The target is a four-helix bundle protein, or possibly one domain of such a protein, and the binder is a 125-residue nanobody. The starting site lies along the target's N-terminal helix, running from a hydrophobic patch to a polar stretch.

Target sequence: MYEEISKLIAFQKAHELVIELYKITAHFPREEIYSLTSQLRRSTASVPSNIVEGRARETNAEYKRFLIIARGSIEETRYHLLLSRDLKYISAEQYQNLENKACEVSKMLNALIKKINS

Starting nanobody: EVQLVESGGGLVQPGGSLRLSCAASGVTTSDNLMGWFRQAPGKGREFVATHIRYGSTGRTNYADSVKGRFTISRDNAGNSVYLQMNSLRAEDTAVYYCLFVNLRRADDDELDLYWGQGTQVTVSS

Structure prediction before any mutation:
Amino acid sequence: MYEEISKLIAFQKAHELVIELYKITAHFPREEIYSLTSQLRRSTASVPSNIVEGRARETNAEYKRFLIIARGSIEETRYHLLLSRDLKYISAEQYQNLENKACEVSKMLNALIKKINS
Amino acid sequence: EVQLVESGGGLVQPGGSLRLSCAASGVTTSDNLMGWFRQAPGKGREFVATHIRYGSTGRTNYADSVKGRFTISRDNAGNSVYLQMNSLRAEDTAVYYCLFVNLRRADDDELDLYWGQGTQVTVSS
Repeated sequence: MYEEISKLIAFQKAHELVIELYKITAHFPREEIYSLTSQLRRSTASVPSNIVEGRARETNAEYKRFLIIARGSIEETRYHLLLSRDLKYISAEQYQNLENKACEVSKMLNALIKKINS
Repeated sequence: EVQLVESGGGLVQPGGSLRLSCAASGVTTSDNLMGWFRQAPGKGREFVATHIRYGSTGRTNYADSVKGRFTISRDNAGNSVYLQMNSLRAEDTAVYYCLFVNLRRADDDELDLYWGQGTQVTVSS
């Protein structure tokens, strides 16, 4: 029951982050199309994608593996956000807002993974 | 404090329809989940349907057992949630509970959850 609700919330928060990053990266320099822009979009989109994929699996072990992949993807996204700030592609305020949202997703994924271990 | 008032339960024949309503008061955030769980006699509460509002989008989710038969919706203000139940079956007999979750500052393991009192749905010939 609680796990079902937590999965839906984690997915929605991750999905919203993807939407925001697509909007923000549309303003990135054109030379980043095949580098930072694509890397950020790919790592971020991988998060909700792996949450959905894990839900479709038959065992808790397979489910957990996809959640761990999603957790890795959100941490990769957090690095790319930091890089985007340091390259001046996003403001410090934009970075902080996006980082807070990514942190929330990471915390929810950790909680979901922990419940599978118990 | 959020309070939930459910209505619309009752007795219906198999194949019939019912519409459940849940009105939330005390809501202070537009970022929230509202939905329905149900509990049959001798069983735990099981997920039925949810509607999530968060950021720029909303999303519905359904249990596999009700997909295509049940539809969740909200009013324009988003403080009431509805469950349209069509093609009802005996196995849909349960107490249906409204759920509200505040999504603003949802920390780790602690969800800000509120449950309604429940409304009985009985599907019997």

All structures and binding effects described here are computed, and none has been measured. Numbering is sequential along each chain rather than by an antibody scheme. Every change is made in the binder, and each mutant is compared with the reference, the best design so far, which is initially the starting nanobody.

The first mutant combines Y54M, D109S and L113T. In CDR2, Y54 rests against target Q12, K13 and E16; in CDR3, D109 makes a backbone hydrogen bond to target Y2 and L113 grazes target I5. The combination is predicted to destabilize the complex greatly, and no reliable pose emerges. Losing an aromatic ring and a leucine may remove too much packing surface.

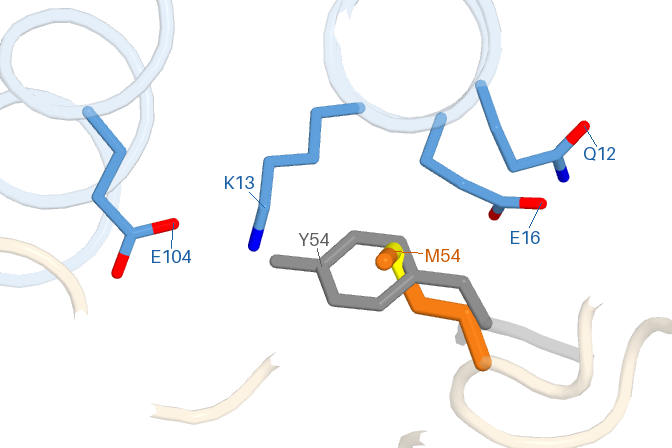
Y54M near target Q12, K13, E16 and E104, with the old side chain gray, the new one orange and target residues blue. The close-ups each come from a single predicted structure, whose polar contacts are dashed; some don't hold up in repeat predictions, and the text doesn't count them.

G55K, V101W and E110F alter residues that only brush the target: G55 at E16, V101 at I5 and I9, and E110 at Y2. Together they are predicted to be very harmful. The binder finds no convincing placement, perhaps because these lightly touching positions lack room for such bulk.

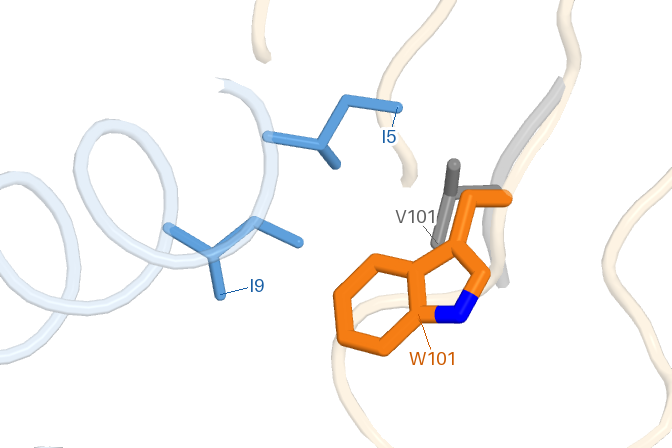
V101W laid onto the reference pose, beside target I5 and I9.

L33R replaces a CDR1 leucine lying against target I9, while S56N replaces a serine hydrogen-bonded to target E16. Severe destabilization is predicted, with no dependable pose. A charged arginine plausibly suits the hydrophobic I9 poorly, although its effect is not isolated.

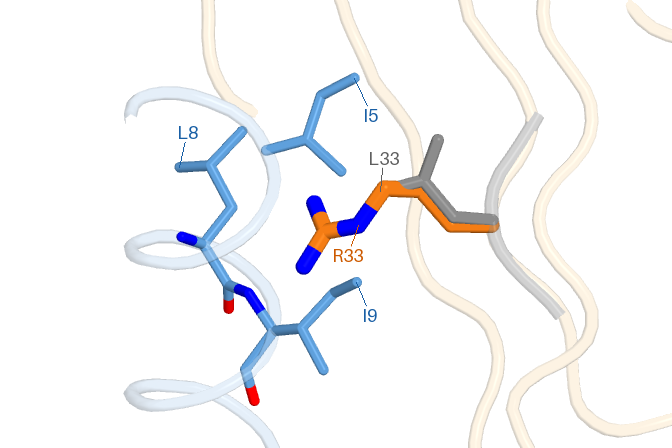
L33R laid onto the reference pose, near target I5, L8 and I9.

The next mutant carries L33N, T57G and L103I. Besides the L33 contact with target I9, these involve hydrogen bonds from T57 to target Q12 and E16, and L103, which meets target I9 and forms a backbone hydrogen bond to K13. The set is predicted to be harmful. In a shifted pose, N33 hydrogen-bonds to target K13, G57 has no lasting contact, and I103 lies against target E104 and M108. Binder F37 loses target M1, and binder D31 approaches the like-charged target E104. The new contacts apparently fail to repay those lost.

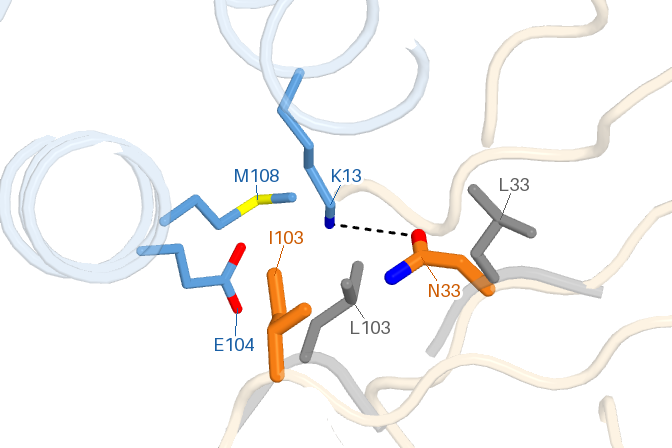
L103I and L33N with target K13, E104 and M108, the old binder laid onto the new pose.

T50I, L111R and L113R change residues facing the hydrophobic patch: T50 meets target L8, L111 covers target Y2, I5 and I9, and L113 skims I5. This mutant is predicted to destabilize the complex strongly and has no trustworthy pose. The likely problem is the cost of burying two arginines against nonpolar side chains.

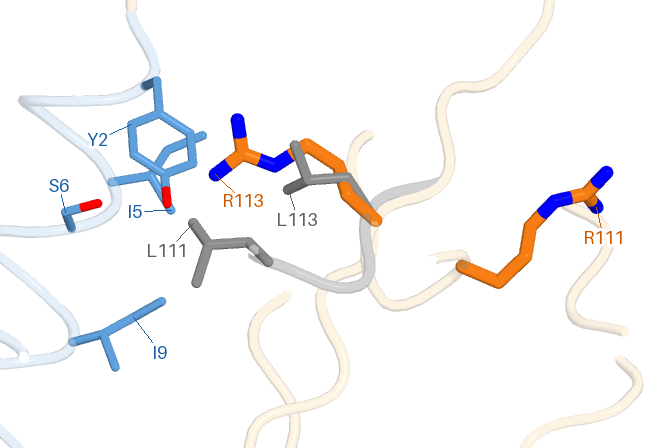
L113R and L111R laid onto the reference pose, near target Y2, I5, S6 and I9.

D31S and D109A remove two aspartates, of which D31 has no persistent contact and D109 has its backbone bond to target Y2. The prediction is that the pair is highly harmful, leaving the pose unresolved. Alanine could make the same backbone bond, so the contacts do not explain the result.

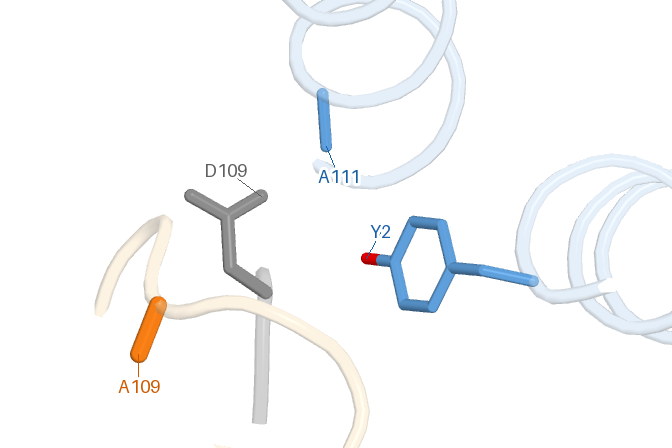
D109A near target Y2 and A111.

With L33I and R59S, the affected contacts are those of L33 with target I9 and R59 with target F11. A large destabilization is predicted, and no credible pose is found. Isoleucine keeps the hydrophobicity of leucine but branches closer to the backbone, so its shape, the shortening at position 59, or both may be responsible.

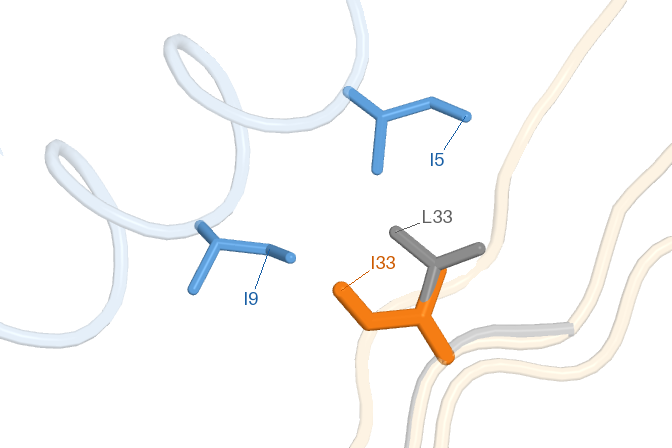
L33I laid onto the reference pose, beside target I5 and I9.

T57Q and D109M lengthen the residues that hydrogen-bond to target Q12 and E16 and to target Y2, respectively. They are predicted to be very harmful, and the binder's position becomes uncertain. Glutamine can form hydrogen bonds, but may overshoot partners that threonine reaches comfortably.

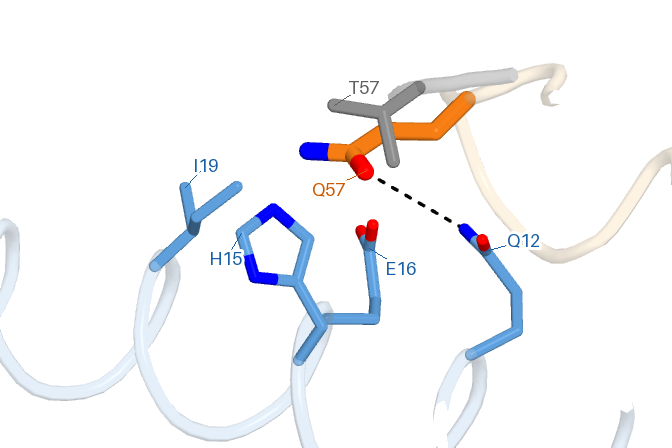
T57Q among target Q12, H15, E16 and I19.

S56G and T57S trim the neighbouring CDR2 residues that both hydrogen-bond to target E16, with T57 also reaching Q12. The complex is predicted to be greatly destabilized. The pose moves, G56 makes no sustained contact, and S57 bonds only to E16. A sparser polar network and a more flexible loop could both contribute.

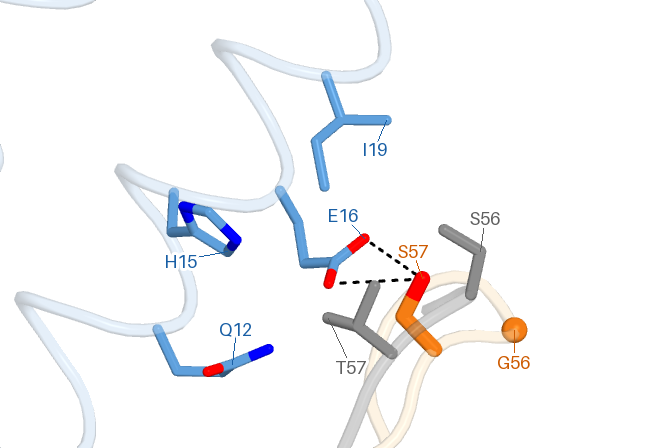
T57S and S56G near target Q12, H15, E16 and I19.

Y54W enlarges the ring lying on target Q12, K13 and E16, and L111A shortens the side chain covering target Y2, I5 and I9. This pairing is predicted to do great harm, and yields no reliable pose. Tryptophan may crowd the helix, while alanine probably leaves the hydrophobic patch poorly covered.

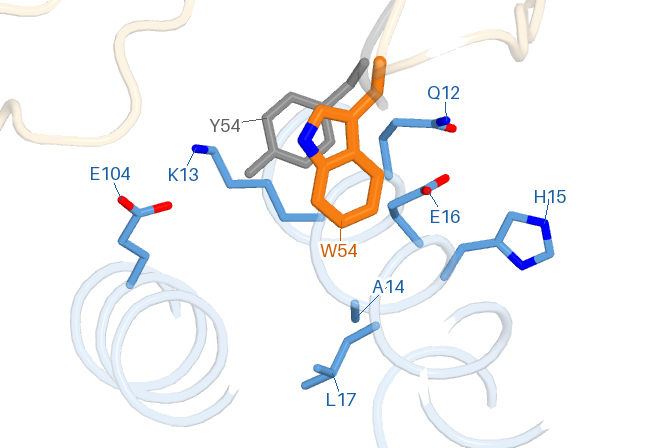
Y54W laid onto the reference pose, along target residues Q12 to L17 and near E104.

Y54F removes the hydroxyl from that same ring, and L99I reshapes a CDR3 residue touching target I5. Together they are predicted to destabilize the complex. I99 still meets I5, and F54 keeps target K13 and E16 but loses Q12. The hydroxyl may help seat the ring on this polar surface, though L99I could share the cost.

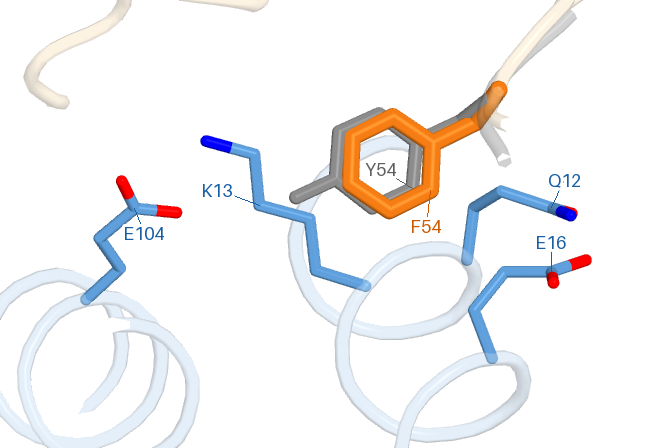
Y54F near target Q12, K13, E16 and E104.

T57S now appears with D109G, again involving the bonds from T57 to target Q12 and E16 and from D109 to target Y2. The mutant is predicted to be severely harmful. In an altered pose S57 retains both partners, whereas G109 leaves Y2 and only skims target K107, M108 and A111. Since every replacement of D109 accompanies a large loss, the aspartate may help shape CDR3, but it is never changed alone.

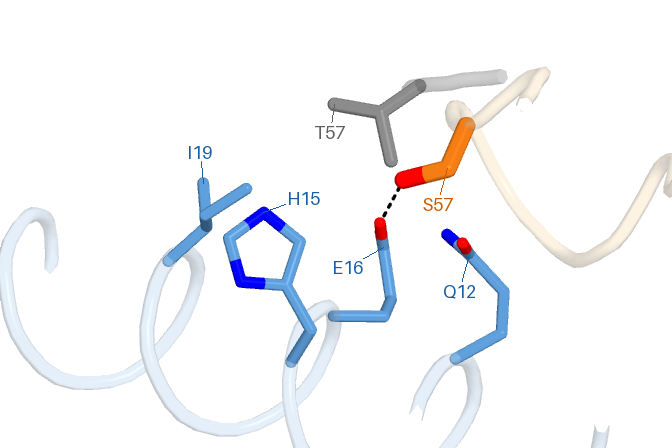
T57S among target Q12, H15, E16 and I19.

G58S changes a glycine that grazes target Q12, and L103V shortens the leucine that touches target I9 and makes a backbone bond to K13. The pair is predicted to stabilize the complex, and this mutant becomes the reference. Both positions keep their contacts. Binder I52 trades target L8 for I9, while binder A106 gains packing on I9 and a backbone bond to K13. The smaller valine may let CDR3 settle closer, although S58 could also help by stiffening CDR2.

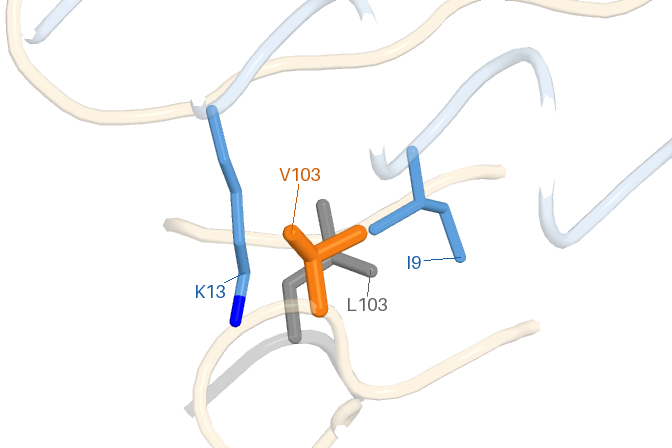
L103V beside target I9 and K13.

On this background come S56N, R59G and R105K. S56 hydrogen-bonds to target E16, R59 lies against target F11, and R105 has no regular contact. These changes are predicted to be helpful and are carried forward into a new reference. N56 only brushes target E20 and K101, G59 brushes Q12 and E16, and K105 stays clear. Elsewhere, framework F37 gains target L8, and binder T50 exchanges L8 for a hydrogen bond to Q12, while binder I52 loses I9 and Y54 loses Q12. The benefit therefore seems to come from a resettled interface. S56N also occurs in the unfavourable L33R mutant, so its accompanying changes evidently matter.

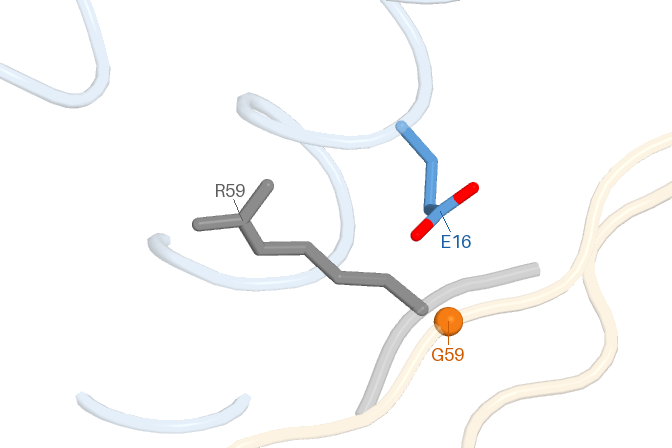
R59G near target E16, with the old binder laid onto the new pose.

S58G and V103L restore two starting residues, joined by R104S. In the reference, S58 grazes target E16, V103 packs against target K13 and makes a backbone bond to it, and binder R104 forms a salt bridge with target E104. The mutant is predicted to destabilize the complex and is set aside. G58 skims target Q12, and L103 meets I9 while keeping the K13 bond, but S104 has no stable contact. Binder I52 also loses target K13 and E16, and binder A106 loses M108. The missing salt bridge is a plausible cause, inseparable here from the two reversions.

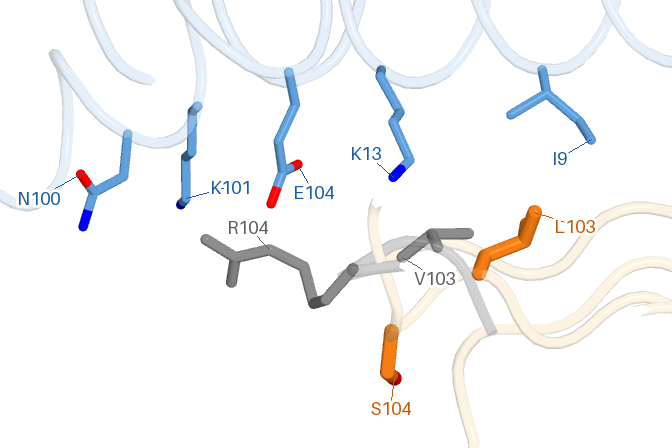
V103L and R104S near target I9, K13, N100, K101 and E104.

The best design thus carries S56N, G58S, R59G, L103V and R105K. It is predicted to form a far more stable complex than the starting nanobody, with a confidently modelled interface.

Final nanobody: EVQLVESGGGLVQPGGSLRLSCAASGVTTSDNLMGWFRQAPGKGREFVATHIRYGNTSGTNYADSVKGRFTISRDNAGNSVYLQMNSLRAEDTAVYYCLFVNVRKADDDELDLYWGQGTQVTVSS

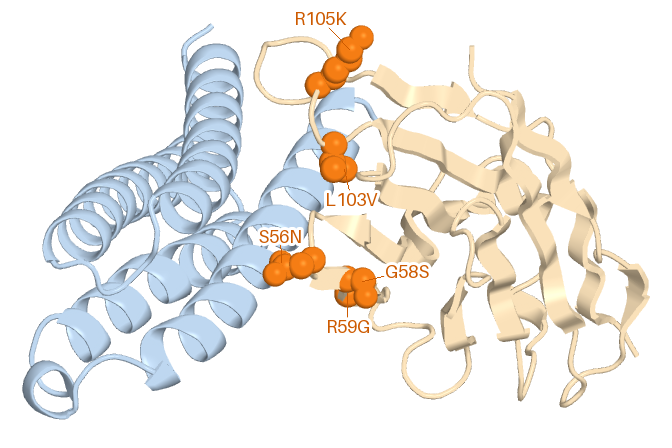
The final complex, with the target pale blue, the binder pale orange and side chains that differ from the start as orange spheres.

For this target, the predictions favor nonpolar cover over M1, Y2, I5, L8 and I9. The binder supplies it through framework F37, F47 and W115 and through CDR3 V101, L111 and L113, with backbone bonds from residues 109 to 111 securing target Y2. The polar stretch at target Q12, K13 and E16 suits short hydroxyl side chains at binder positions 50 and 57, isoleucine at 52, tyrosine at 54 and a compact valine at 103. On the target's C-terminal helix, E104 accepts a hydrogen bond from binder Y54 and a salt bridge from binder R104, while M108 supports binder A106.

The predictions argue against placing charge on the hydrophobic patch, shrinking binder L111, adding bulk at 55, 101 and 110, or replacing L33, Y54, T57 or D109. Because every mutant combines several changes, these preferences remain inferences about individual positions.